Edits to a minibinder against 2-C-methyl-D-erythritol 2,4-cyclodiphosphate synthase

The target, an enzyme from the Terrabacteria group, had the sequence: MRIGFSKDVHKLIKNRPLILGGVNIPYKKGLDAYSDGDVVLHSLIDAIFGALNKGDIGINFPNTDPKYHNCDSIFLLKETKKIIDICMVNIDYIDIFISCEEPKLETYVGFMKANISEVLDIDINRIGIQCGTNEGLGYIGKKKGIESFATILLKEKSDEQN

The 82-residue binder began as: QPVAPFKASSYAQALKVEFEGKELQVNAVYSKKNKLLLALAVALPDDDDDDDDDDDRELYRVDAKLEGNEIYVWILEPIKNQ

Here is the predicted structure of the unmutated complex.
């Protein structure tokens, strides 16, 4: 068994699409990043690399490589899946917590889970996603940013005994 | 008439459409792994200069159907708050 955990955060800015878990969510602001700013998928990818002991998203998908320049986070999760497939592990469970004061995300959580389930080829029931506010406190509560925490549990494939 | 077809891809897609004089965003996804079709339609605000809380965006009832590798969505009526 291996566990991975990571966090990602980006600032909210006007006139940018809000992409979370690969889902375009209507809102007046989006996340400020050189990519699509998808903190949900970024935290998950980093958690996966943490559990594999393979560094992070920046090490594995450097911006200087034309293959990864300006790509969306769904593509990076697909590339991450290829790496998982050669590491002799199975994904056991994914648990994600999204700190978001506004907008409300409840109606989009199923779409996020569907995306992750399809890309990682795991049952949707193995993916937990919870959302919470920061009760008006700090940069999350003041609607200045959104953050995501991801945990992944990997189970090593059994050695073939015979 | 359905909304322009979404491709049955591995992740959620969004389209902006006009319906009865309002701009709506429609999201759709089909999960082959889970045999799950999801669709959602939400009215977009007309003016984004307001500082109002816009979490009360109007949802629309939809029908959705997978045909081949395409998702068709029909926008029906706004969902009334109760």
């Amino acid at each position: 068994m291996r566990i991975g955990f990571s966090k990602d955060v980006h600032k909210l800015i006007k006139n940018r699409p809000l992409i979370l878990g690969g889902v375009n969510i209507p809102y007046k602001k989006g996340l400020d990043a050189y990519s699509d700013g998808d903190v949900v998928l970024h935290s998950l990818i980093d958690a996966i690399f943490g559990a594999l002991n393979k560094g992070d998203i920046g090490i594995n998908f450097p911006n200087t490589d034309p293959k990864y320049h300006n790509c969306d986070s769904i593509f990076l999760l697909k590339e991450t899946k290829k790496i998982i497939d050669i590491c002799m592990v199975n994904i056991d469970y994914i648990d994600i917590f999204i700190s978001c004061e506004e907008p409300k995300l409840e109606t989009y959580v199923g779409f996020m889970k569907a995306n992750i389930s399809e890309v990682l080829d795991i049952d949707i029931n193995r993916i937990g996603i919870q959302c919470g506010t920061n009760e008006g406190l700090g940069y999350i509560g003041k609607k200045k940013g959104i953050e995501s925490f991801a945990t992944i549990l990997l189970k090593e494939k059994s050695d073939e005994q015979n | 008439q359905p909304v322009a077809p979404f491709k049955a891809s591995s992740y959620a897609q969004a389209l902006k459409v006009e319906f009865e004089g309002k701009e709506l965003q429609v999201n759709a996804v089909y999960s082959k792994k889970n045999k799950l079709l999801l669709a959602l339609a939400v009215a977009l605000p007309d003016d984004d200069d307001d500082d109002d809380d816009d979490d009360d965006r109007e949802l629309y009832r939809v029908d959705a159907k997978l045909e081949g590798n395409e998702i068709y969505v029909w926008i029906l009526e706004p969902i009334k708050n109760q």

The site centred on a target helix bearing Phe111, Ala114, Asn115, Ser117 and Glu118, with loops around Asn24, Lys104 and Asp121 nearby. The binder met it with strands and loops. Nothing was measured in the laboratory; all structures and outcomes were computed. Each candidate was made from, and compared with, the running best, initially the starting design.

The first candidate changed serine 31 to glutamate on the binder's second strand, where the serine hydrogen-bonded to target Glu118. Predicted affinity fell sharply. No reliable pose emerged, but a likely cause was that a hydrogen-bond donor had become a negative charge facing another.

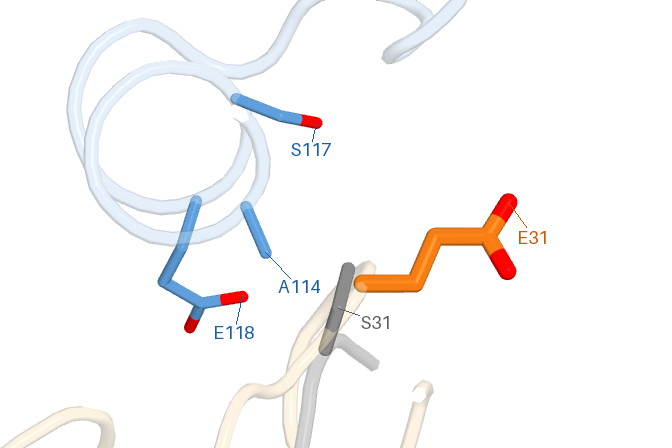
Serine 31 to glutamate near target Ala114, Ser117 and Glu118, with the old side chain gray, the new one orange and target residues blue. The close-ups each come from a single predicted structure, whose polar contacts are dashed; the discussion ignores those that don't recur across predictions.

The next changed alanine 12 to lysine and asparagine 27 to leucine. The loop alanine touched target Phe111 and bonded through its backbone to Asn115; the strand asparagine bonded to the target's Asn24 backbone and also touched Phe111. The predicted effect on binding was negative. The pose shifted, with the lysine forming a salt bridge to target Asp72 and the leucine lying against Val23, Tyr108 and Phe111. These gains apparently did not offset the lost hydrogen bonds, including binder Ser31's to target Glu118.

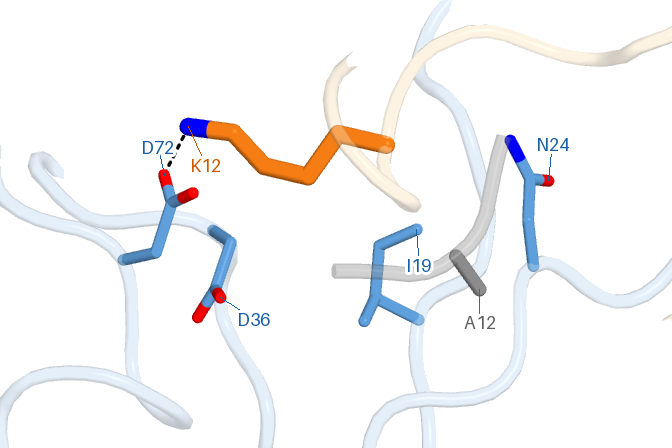
Alanine 12 to lysine near target Asn24, Asp36 and Asp72, with the old binder laid onto the new pose.

Valine 29, resting on target Phe111 and Ala114 from the second strand, was then changed to methionine. Predicted binding rose, and this became the running best. Methionine touched the same two residues, so its partners alone did not explain the gain; its longer, flexible side chain may have fitted the hydrophobic patch better.

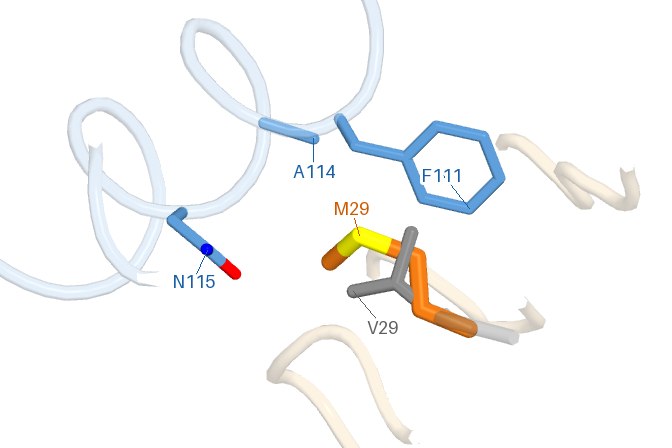
Valine 29 to methionine beside target Phe111, Ala114 and Asn115.

Glutamine 25 to leucine came with serine 31 to alanine. On the same strand as the serine, the glutamine bonded to the target's Asn24 backbone and touched Pro26. The pair was expected to weaken binding. Leucine lay along target Asn24, Ile25 and Pro26, and alanine still touched Glu118, but neither side chain could hydrogen-bond. Either loss might have been responsible.

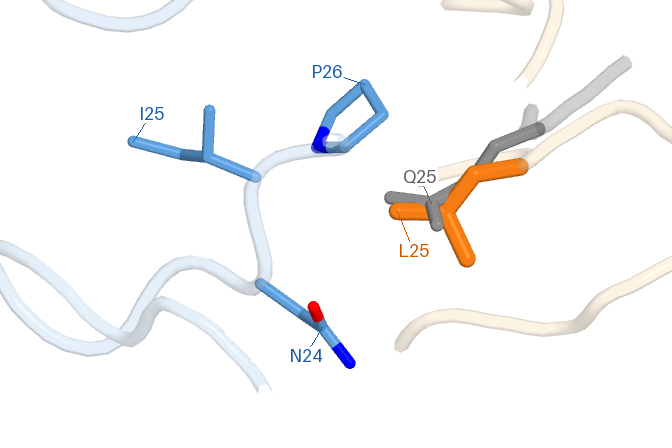
Glutamine 25 to leucine beside target Asn24, Ile25 and Pro26.

For lysine 32 to proline, at a loop residue whose backbone bonded to target Glu118, the model expected binding to hold. Proline, which has no amide hydrogen, only grazed Glu118, suggesting that this bond was dispensable. The edit was not kept.

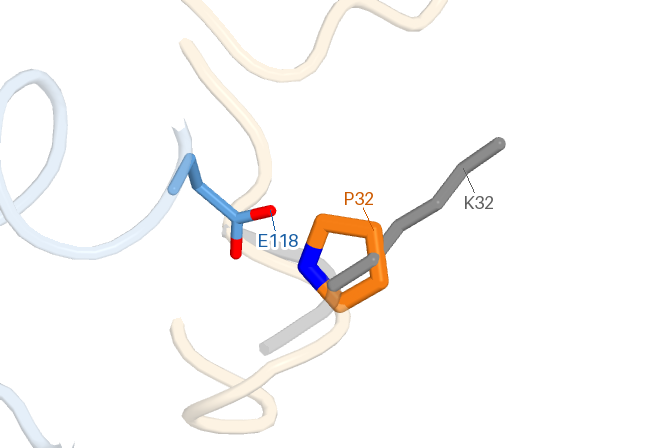
Lysine 32 to proline beside target Glu118.

When serine 31, the hydrogen-bond partner of target Glu118, was changed to methionine, predicted affinity fell steeply. Methionine lay against target Ala114 and Ile124 instead, and binder Lys33 lost its packing on Asp121 and Ile122. Hydrophobic contact seemed a poor substitute for the hydroxyl.

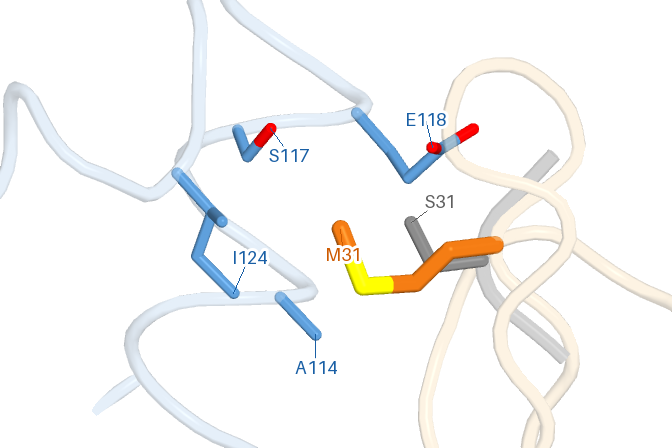
Serine 31 to methionine among target Ala114, Ser117, Glu118 and Ile124.

Two loop edits followed, lysine 33 to methionine and aspartate 48 to glutamate. The lysine formed a salt bridge with target Asp121, touched Ile122 and bonded through its backbone to Glu118; the aspartate only brushed target Lys28. The predicted effect was neutral, and neither was kept. Methionine preserved the packing and backbone bond, so the salt bridge appeared to matter little. The glutamate remained peripheral.

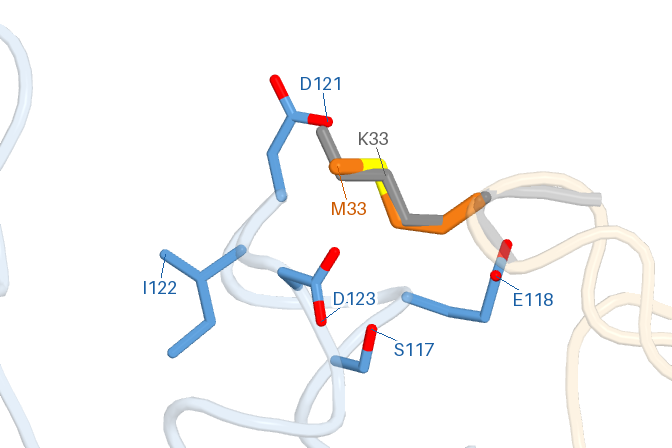
Lysine 33 to methionine near target Glu118, Asp121 and Ile122.

Asparagine 34 to tryptophan was paired with leucine 38 to phenylalanine. The loop asparagine bonded to target Ser117 and the Ile124 backbone, while the third-strand leucine rested on Phe111. Predicted binding was far below the running best. Tryptophan still bonded to Ser117 but lost Ile124, and phenylalanine spread over target Gly110, Phe111 and Ala114. Binder Lys32 and Lys33 lost their backbone bonds to Glu118, as though one or both bulky rings had displaced the loop.

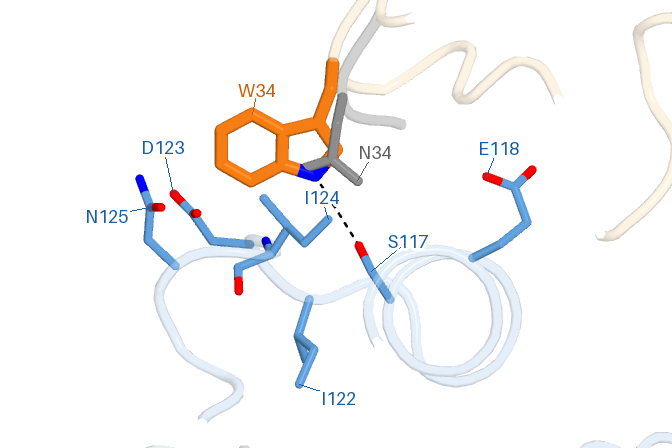
Asparagine 34 to tryptophan near target Ser117, Asp123 and Ile124.

In the binder's acidic loop, aspartate 51, which grazed target Lys28, was changed to arginine, and aspartate 56, which had no lasting partner, to glutamate. Binding was expected to stay unchanged. Neither new side chain engaged the target consistently, probably explaining the indifference, and neither was retained.

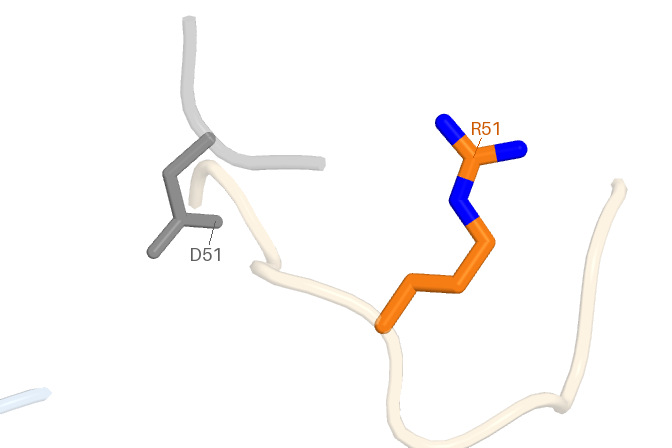
Aspartate 51 to arginine, with the old binder laid onto the new pose and no target residue close enough to draw.

Another candidate changed serine 10, a loop residue then bonded to target Glu118, to asparagine, and asparagine 34, the partner of target Ser117 and Ile124, to lysine. The model expected a large fall in binding. The new asparagine kept the Glu118 bond, whereas the lysine only skimmed target Ser117 and Asp123. Position 34 was therefore the likelier cause, although it was not edited alone.

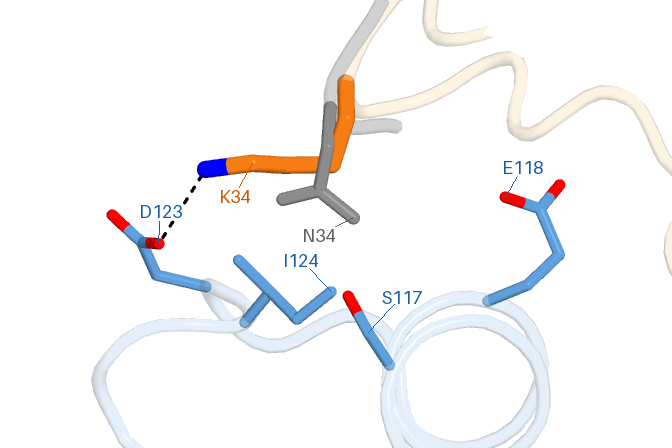
Asparagine 34 to lysine near target Ser117, Asp123 and Ile124.

When serine 10 was changed to glycine and tyrosine 11 to arginine, the residues replaced were that same Glu118 partner and a loop neighbour lying against target Lys78, Asn115, Glu118 and Val119. Predicted affinity rose, and both edits joined methionine 29 in the running best. Glycine hardly met the target, but arginine formed a salt bridge with Asp72 and touched Ile74. Binder Asp53 also gained a salt bridge with target Lys143. Charge pairing and a more flexible loop may both have helped; their shares could not be separated.

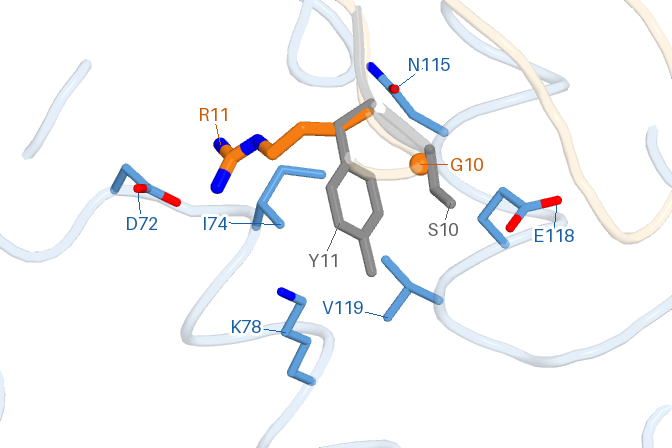
Tyrosine 11 to arginine and serine 10 to glycine near target Asp72, Ile74, Asn115 and Glu118.

Leucine 40 to alanine accompanied aspartate 55 to asparagine. The third-strand leucine covered target Thr107, Tyr108 and Phe111; the loop aspartate touched Pro103 and bonded to the Lys104 backbone. The predicted effect was neutral, and the pair was set aside. Alanine kept only Phe111 and asparagine kept the Lys104 bond. Binder Asn27 now reached target Tyr108, perhaps compensating for the smaller side chain.

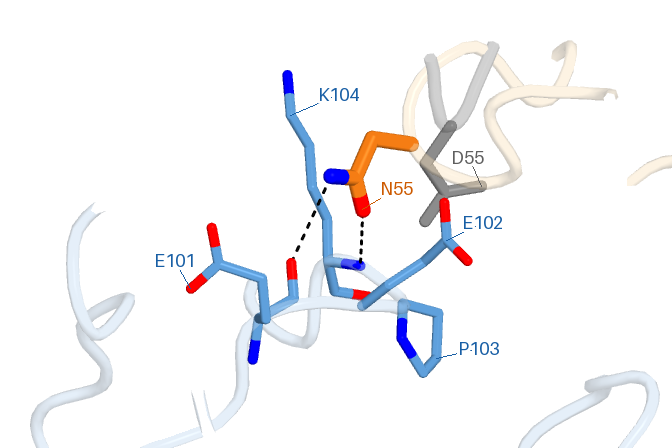
Aspartate 55 to asparagine near target Glu102, Pro103 and Lys104.

Leucine 59, a loop residue in faint contact with target Thr107, was changed to lysine. Predicted binding dropped far below the running best, with no dependable pose. So slight a contact could not explain this; the leucine may have supported the binder's own fold.

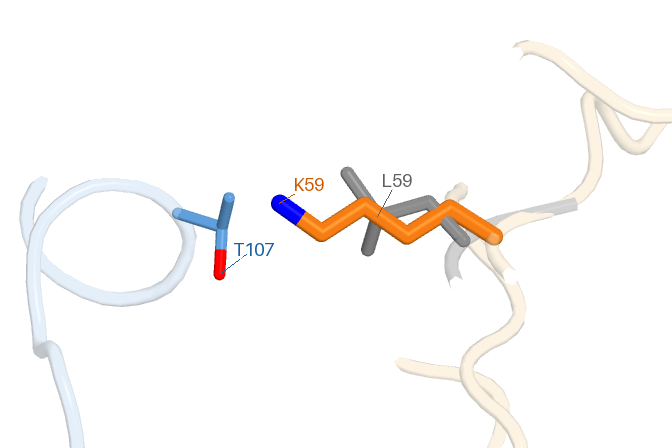
Leucine 59 to lysine near target Thr107.

Lysine 7 to proline, at a loop position without steady target contact, came with lysine 33 to arginine, at the salt bridge to target Asp121. Binding was expected to remain unchanged, and neither was kept. Proline stayed clear of the target. Arginine added a salt bridge to target Asp123 and a bond to the Asp121 backbone, which were perhaps too exposed to water to contribute much.

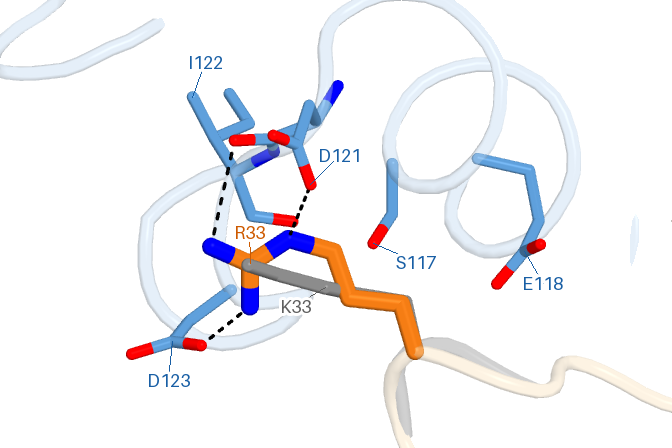
Lysine 33 to arginine near target Glu118, Asp121 and Asp123.

For asparagine 27 to proline with aspartate 55 to glutamine, at residues bonded to the backbones of target Asn24 and Lys104 respectively, the model expected binding to fall. Proline kept only the Phe111 contact, and glutamine bonded to target Glu102 instead. Either lost bond, or proline's poor fit in a strand, could have been the cause.

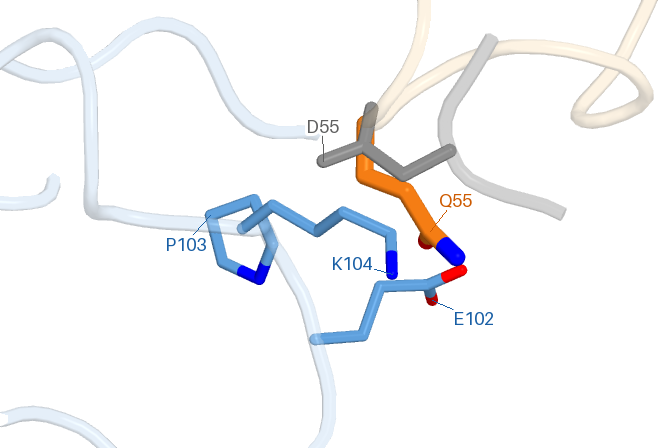
Aspartate 55 to glutamine near target Glu102, Pro103 and Lys104.

When lysine 33, paired with target Asp121, was changed to arginine alone, predicted affinity held, and the edit was not adopted. Arginine again bridged Asp121 and Asp123 and kept the backbone bond to target Glu118. As with methionine, the chemistry at the side chain's tip seemed unimportant.

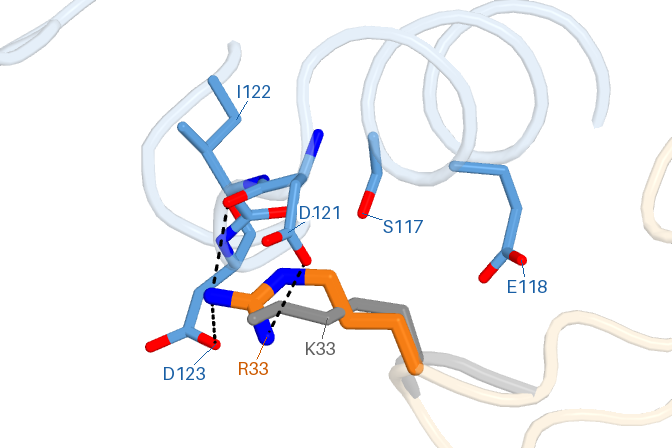
Lysine 33 to arginine among target Glu118, Asp121, Ile122 and Asp123.

Serine 31, still bonded to target Glu118, was changed to leucine. The predicted effect was negative, and the running best stood. Leucine touched target Ala114, Ser117, Glu118 and Ile124, but the hydroxyl's bond was gone, as were binder Lys32's bond to Glu118 and Asn27's to Asn24. Broader packing again seemed unable to replace a small donor.

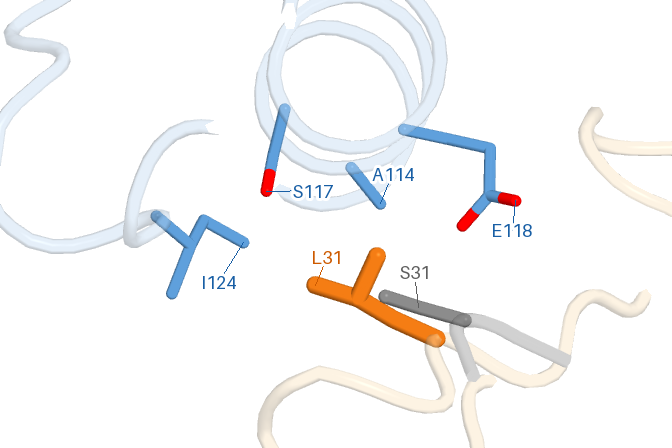
Serine 31 to leucine among target Ala114, Ser117, Glu118 and Ile124.

The best design overall carried serine 10 to glycine, tyrosine 11 to arginine and valine 29 to methionine. It had a confidently modelled interface and was predicted to bind better than the start.

Its sequence was: QPVAPFKASGRAQALKVEFEGKELQVNAMYSKKNKLLLALAVALPDDDDDDDDDDDRELYRVDAKLEGNEIYVWILEPIKNQ

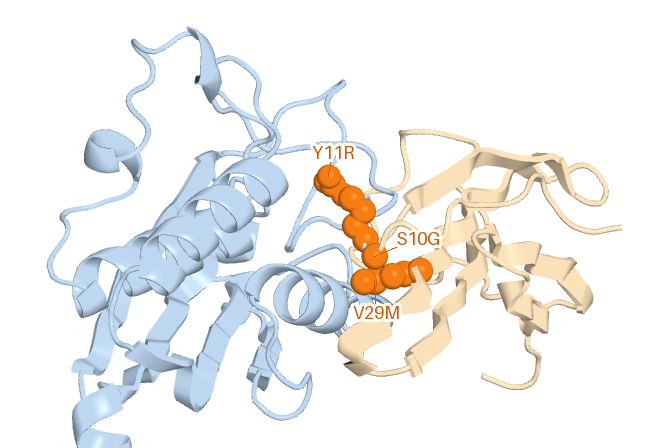
The final complex, with the target pale blue, the binder pale orange and side chains that differ from the start as orange spheres.

Taken together, the predictions favored a hydrophobic centre flanked by well-placed polar groups. They preferred methionine to valine at binder position 29, over target Phe111 and Ala114, and serine at 31, facing target Glu118, to every replacement tried. Arginine at 11, reaching target Asp72, was favored together with glycine at 10. With less certainty, because the edits were paired, they supported asparagine at 34 for target Ser117 and Ile124, and glutamine at 25 and asparagine at 27 for the target's Asn24 backbone. Binder positions 32, 33, 40, 48, 51 and 56 tolerated the edits tried, and extra salt bridges from 33 brought no predicted gain. The predictions argued against acidic or bulky residues at 31, lysine in place of leucine 59, and trading the side-chain hydrogen bonds of the second strand for hydrophobic contact.